# Stepwise mutation of a minibinder against a RidA family protein

The target was a RidA family protein from Pseudomonadota.

Target sequence: MSVSMPIERLGTGPRMSQVNVFGGETVYLAGQIAKAKAGASIREQTEEILANVDAHLASVGSSRERILQATILLADMKDFDEMNSVWDVWVPQGSTPARACYEAKLNRPALGVEVIIVAAR

Starting binder: GNSAMLLFFKDFSVAYMVIEDKLVFAFYRKENGKYKAVNIVLKLEDVSEEDLKKIEEMLEKLKELRKNEEAFEKELDKLKEKAKKIKEEQEKQ

In silico complex, binder last:
């Protein structure tokens, strides 16, 4: 018989869970979008998204300096510098995640940013 | 909906979110070149209406203090201590 590591699931709905923790150690967040700030500036959307990240990580005992991988999706790459103006202040220097940023059509026109996070606990 | 609030000024921040049945605070600051996180998770059902109203007032005050670092840090510390006190009371139950 195989022995599999446990999976904790938080905020589980019919289509997705907000947070999955594998083996008590590795944290996966659902893609984070700015629901309240949809249609607002990229700065405001990024601020909400990074607050969502902070809160979800905190809920499982993780934090910013524990982030392993961050994928940032922009609806339009012209917004790269504006998104970074928020990210660069928020991210802990010396503990930055492995980051990728690229363009993707997001699932609503009002959304300009989505962030996908994997972290250690 | 489930939207977090981020209030920050330079080296200090708090993210505040209601997640299901919990109030989640993620306090973050840079001290002596290192970053420190303090997470406080409260059971929402055990937070009185009076305490919730006070927390909301403190968050609104933080929004107004974003041009005054000393006042912001002081008010942020008061919020952190308030949340810690509520957490301690819940753990005694």
């Amino acid at each position: 018989m195989s022995v599999s590591m446990p999976i904790e699931r938080l905020g589980t709905g019919p289509r997705m869970s907000q947070v999955n923790v594998f083996g008590g150690e590795t944290v996966y967040l659902a893609g984070q979008i700015a629901k309240a700030k949809a249609g607002a500036s990229i700065r405001e959307q990024t601020e909400e998204i990074l607050a969502n990240v902070d809160a979800h990580l905190a809920s499982v005992g993780s934090s910013r300096e524990r982030i392993l991988q961050a994928t940032i999706l922009l609806a339009d790459m012209k917004d790269f510098d504006e998104m970074n103006s928020v990210w660069d202040v928020w991210v802990p220097q010396g503990s930055t995640p492995a980051r990728a940023c690229y363009e993707a059509k997001l699932n609503r026109p009002a959304l300009g940013v989505e962030v996908i996070i994997v972290a250690a606990r | 909906g489930n939207s977090a609030m981020l209030l920050f000024f330079k080296d200090f921040s708090v993210a505040y979110m209601v997640i299901e049945d919990k109030l989640v605070f993620a306090f973050y600051r840079k001290e002596n070149g290192k970053y420190k996180a303090v997470n406080i998770v409260l059971k929402l059902e055990d937070v009185s209406e009076e305490d919730l109203k006070k927390i909301e007032e403190m968050l609104e005050k933080l929004k107004e203090l974003r041009k005054n670092e000393e006042a912001f840090e002081k008010e942020l510390d008061k919020l952190k201590e308030k949340a810690k006190k509520i957490k301690e009371e819940q753990e005694k139950q």

All structures and changes in binding reported here were predicted, not measured.

## Step 1: S3F and N39W

The S3F/N39W mutant looked like a large step backward in predicted binding. In the starting binder, loop residue S3 hydrogen-bonded to target E48, while N39, on strand 4, lay against target A58 and hydrogen-bonded to the backbone of S62. The mutant could not be docked reliably. Exchanging small polar groups for bulky aromatics may have cost those bonds or crowded the interface.

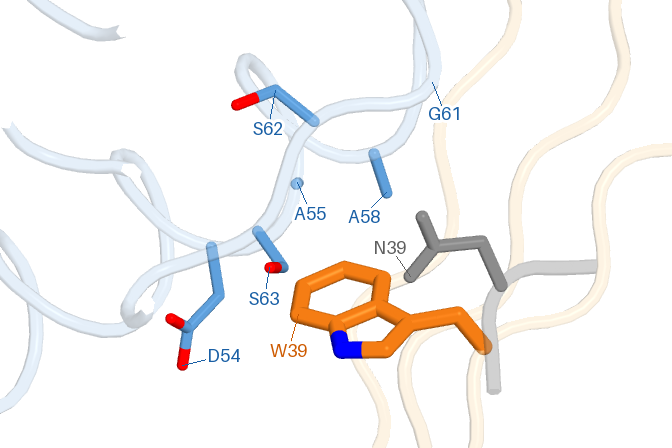
Binder mutation N39W near target A58 and S62, with the old side chain gray, the new one orange and target residues blue. In every panel, a dashed line is a polar contact in that particular model; the text counts only contacts that most of the models share.

## Step 2: F9V, M17A and Y35T

This variant's predicted engagement with the target intensified, and it became the parent. Binder position 9, on strand 1, made no lasting contact either way. On strand 2, M17 had rested on target A55, whereas A17 only grazed N52 and A55. On strand 4, T35 kept the tyrosine's contact with target P92 but not Q93.

Elsewhere, binder L6 reached target W90 and binder Y28 bonded to the R64 backbone, while binder S3 and A4 lost hydrogen bonds and V24 left target A58. Smaller side chains may have let the sheet settle differently, though no single mutation could be credited.

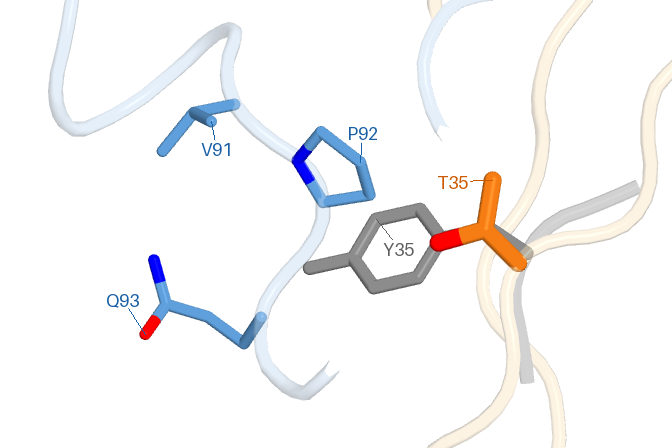
Binder mutation Y35T beside target V91, P92 and Q93.

## Step 3: L6F and V41A

L6F and V41A rendered the binder much less potent in the prediction. On strand 1, L6 had fitted against target E47, A51 and W90; F6 exchanged A51 for V86. On strand 4, A41 lost the valine's faint contact with target A58 and S59. A rigid ring may have suited the site less well than leucine, but the mutations were not separated.

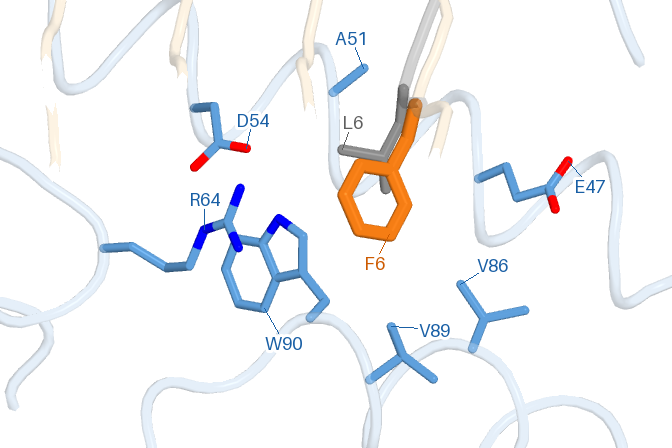
Binder mutation L6F among target E47, A51, V86 and W90.

## Step 4: A4M, I19W and Y28S

Variant A4M/I19W/Y28S gave a large loss of predicted affinity. In the parent, loop residue A4 brushed target E48, A51 and N52, and I19, on strand 2, packed against target A55 and H56. Binder Y28, on strand 3, covered target S63 and R64 and bonded to the R64 backbone. No dependable complex emerged, perhaps because of the added bulk, the lost ring or both.

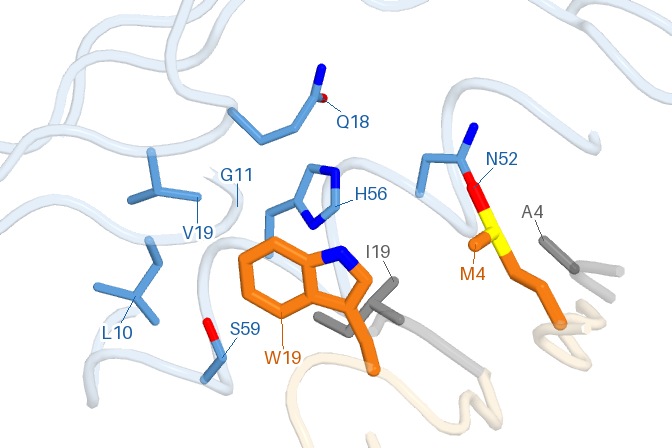
Binder mutations I19W and A4M near target N52, H56 and S59.

## Step 5: A15I

The A15I mutant appeared to be a major setback for modelled binding. Binder A15, on strand 2, sat against A51 and D54 of a target helix. Isoleucine alone left the binding mode uncertain, suggesting that there was room for a methyl group but not for a larger, branched side chain.

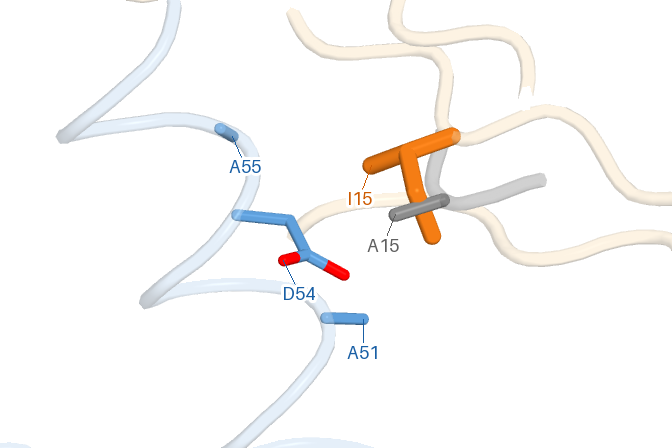
Binder mutation A15I facing target A51, D54 and A55.

## Step 6: A17E, Y28I and N39V

Computed engagement faded sharply with A17E/Y28I/N39V. Glutamate placed a charge where binder A17 had skimmed target N52 and A55. Isoleucine and valine lacked the polar groups with which binder Y28 and N39 could bond to the target backbone at R64 and S62. Any of these changes might explain why no trustworthy pose was found.

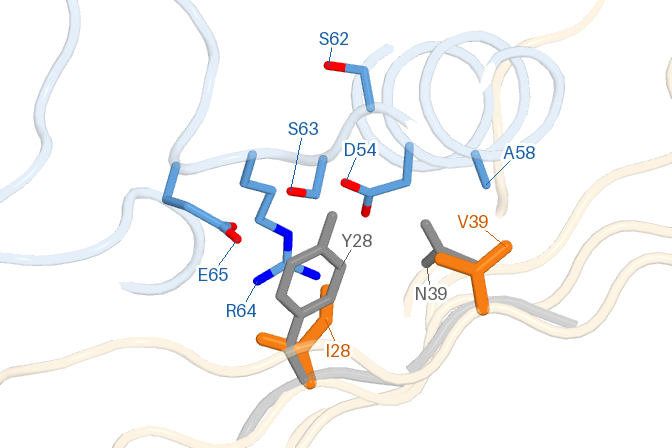
Binder mutations Y28I and N39V, laid onto the parent's pose, near target A58, S62 and R64.

## Step 7: Y28W

Y28W left the binder neither more nor less potent in the prediction, and it was not retained. Tryptophan kept the contact with target R64, traded S63 for P92, and hydrogen-bonded to E65 instead of the R64 backbone. Binder T35 also shifted from target P92 to a bond with E65. The gains and losses seemed to cancel.

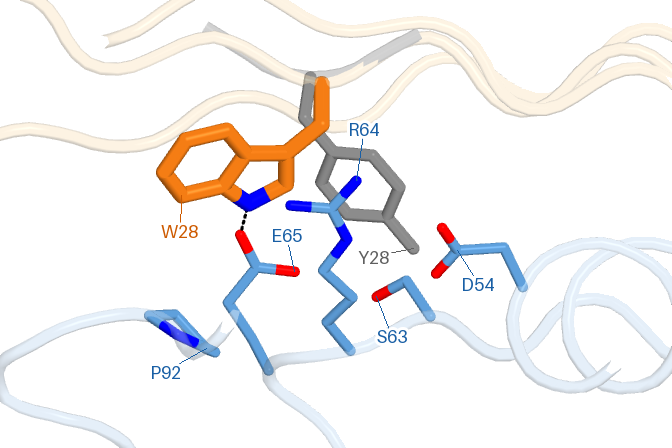
Binder mutation Y28W near target R64, E65 and P92.

## Step 8: F8M

Variant F8M yielded a gain in predicted affinity and became the parent. On strand 1, F8 had contacted target V89, whereas M8 reached both V89 and W90. Flexible methionine probably followed this hydrophobic surface better than a rigid ring.

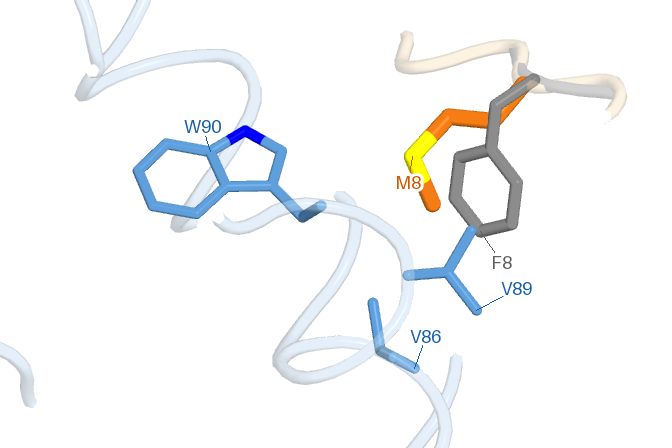
Binder mutation F8M beside target V86, V89 and W90.

## Step 9: A4V and A37L

The A4V/A37L mutant looked like a step backward in modelled binding. Binder V4 extended the alanine's contact with target A51 to E48 and N52, and L37, on strand 4, firmed up a marginal contact with target S63. Binder M8, Y28 and V41 also reached target V86, P92 and A58, respectively. The added contacts did not explain the loss.

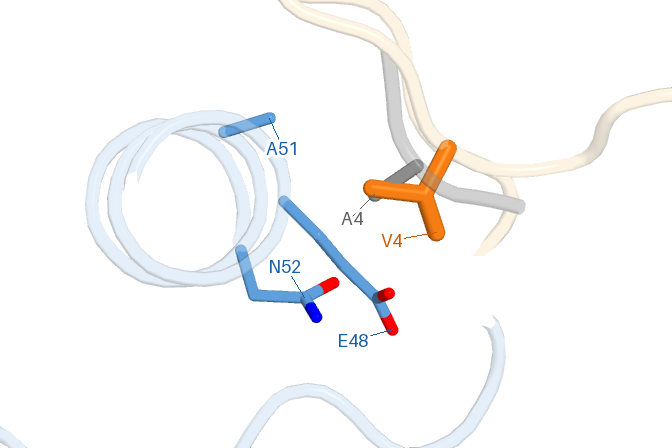
Binder mutation A4V against target E48, A51 and N52.

## Step 10: A15V, I19N and E20L

This variant's predicted engagement fell steeply. Binder V15 still met target A51 and D54, N19 kept A55 and hydrogen-bonded to H56, and loop residue L20 packed against L10 and G11, where glutamate had only grazed G11. However, binder L6 lost target E47 and W90, and binder A26 lost D54. Valine may have propped the sheet away from the helix, although its effect was not isolated.

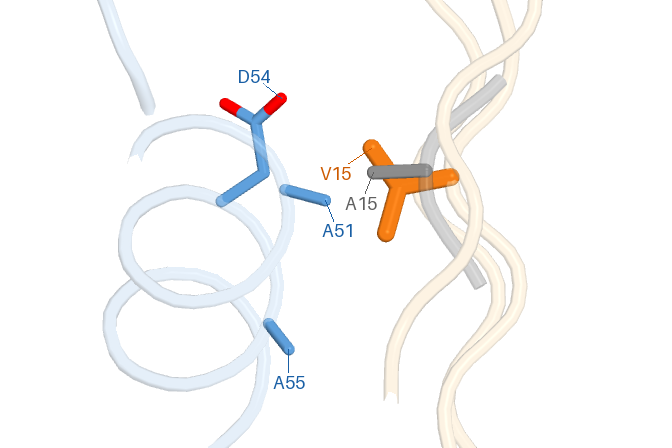
Binder mutation A15V facing target A51, D54 and A55.

## Step 11: I86L

I86L left predicted potency essentially unchanged and was not kept. Neither residue at this position in binder helix 2 made sustained contact with the target, consistent with a conservative exchange outside the interface.

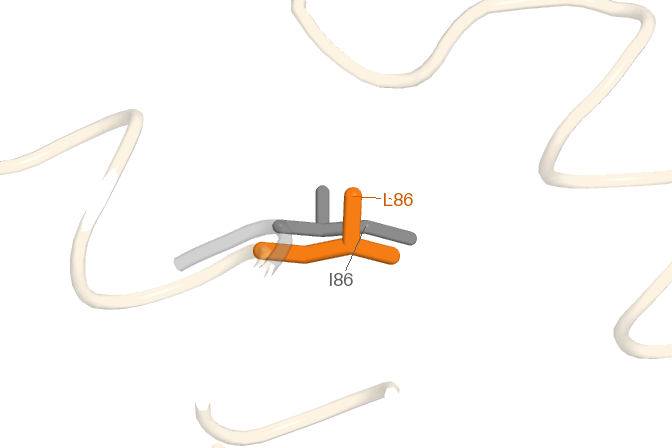
Binder mutation I86L, with no target residue near enough to be drawn.

## Step 12: S3K, Y28W and N39Y

Variant S3K/Y28W/N39Y showed a large drop in predicted affinity. Binder position 3 remained clear of the target. Binder W28 lay on target R64 and P92, and Y39 on A58 and S63, but both backbone hydrogen bonds disappeared, and binder L6 lost target A51. Because Y28W alone had been neutral in an earlier parent, the other mutations or their combination with it were the likelier cause.

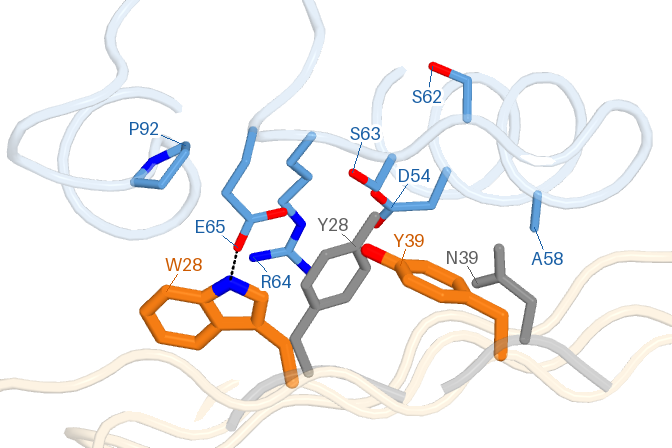
Binder mutations Y28W and N39Y near target A58, S63, R64 and P92.

## Step 13: S3A and N68D

The S3A/N68D mutant looked like an improvement in computed binding and became the parent. Binder A3 brushed target A36, where serine had made no persistent contact, and loop position 68 stayed off the interface. These contacts offered little explanation for the gain.

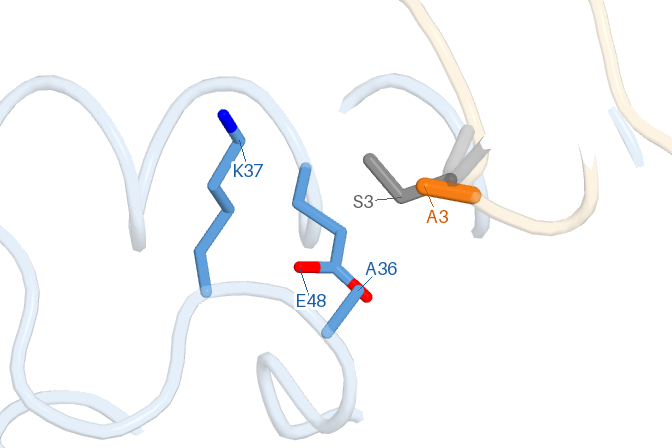
Binder mutation S3A near target A36, K37 and E48.

## Step 14: M8I, E20D and N39R

Modelled engagement weakened with M8I/E20D/N39R. Binder I8 preserved the contacts with target V89 and W90, and D20, like glutamate, only skimmed G11. Binder R39 rested on target A58 and G61 but lacked asparagine's bond to the S62 backbone, a plausible though unconfirmed cause.

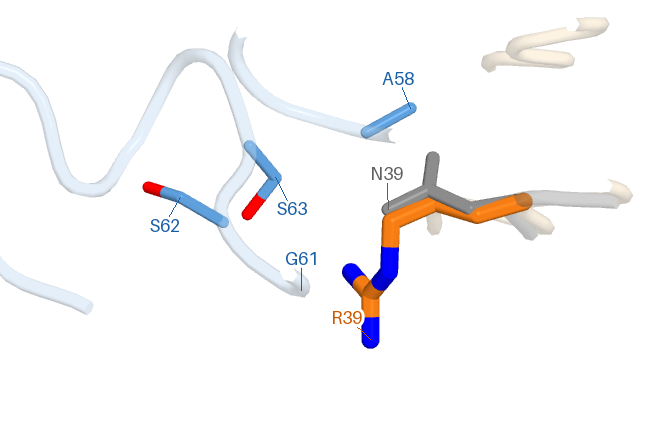
Binder mutation N39R near target A58, G61 and S62.

## Step 15: S13Q and A15F

S13Q and A15F rendered the binder far less potent in the prediction. On strand 2, S13 had hydrogen-bonded to target R64, and A15 had sat against target A51 and D54. The mutant could not be placed with confidence. Crowding at position 15 would agree with the isoleucine and valine variants, although the longer glutamine may have contributed.

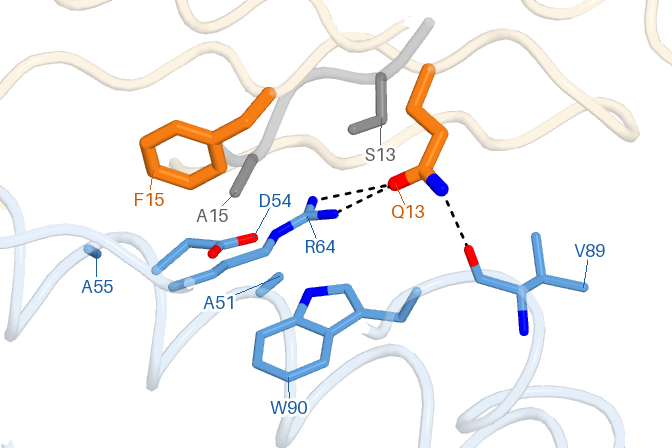
Binder mutations A15F and S13Q near target A51, D54 and R64.

## Step 16: M8F

Variant M8F produced a large loss of predicted affinity. Restoring phenylalanine to the binder kept the contact with target V89 but removed that with W90, again suggesting that methionine fitted this patch better.

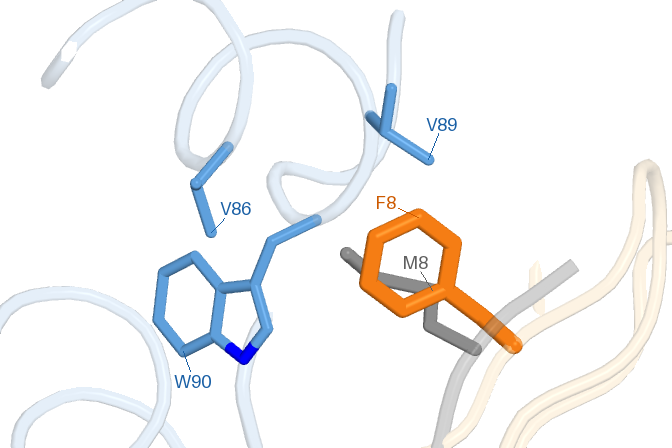
Binder mutation M8F beside target V86, V89 and W90.

## Final design

The best design came from step 13 and carried S3A, F8M, F9V, M17A, Y35T and N68D. It was predicted to bind far better than the starting binder, with a confidently modelled interface.

Final binder: GNAAMLLMVKDFSVAYAVIEDKLVFAFYRKENGKTKAVNIVLKLEDVSEEDLKKIEEMLEKLKELRKDEEAFEKELDKLKEKAKKIKEEQEKQ

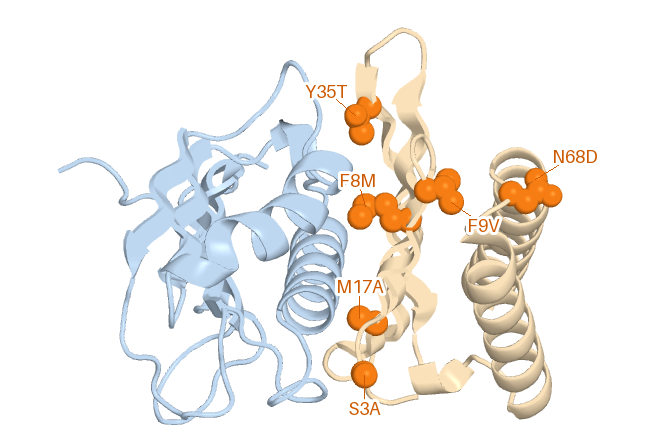
The final complex, with the target pale blue, the binder pale orange and side chains that differ from the start as orange spheres.

## What the predictions favored

The predictions favored a binder sheet lying close against the target helix that spans E47 to S59. Alanine at binder position 15 faced target A51 and D54, flanked by the compact hydrophobic residues A4, I19, V24 and A26. Binder L6 and M8 supplied nonaromatic hydrophobic side chains for target W90, with M8 also covering V89, and binder T35 rested on target P92.

Polar anchors completed the interface: binder S13 bonded to target R64, Y28 to the R64 backbone and N39 to the S62 backbone. Position 28 also tolerated tryptophan. Every variant that replaced N39 fared worse, although each carried other mutations.

The clearest things to avoid were enlarging binder A15 and placing phenylalanine at position 8. Additional contacts did not by themselves improve predicted binding.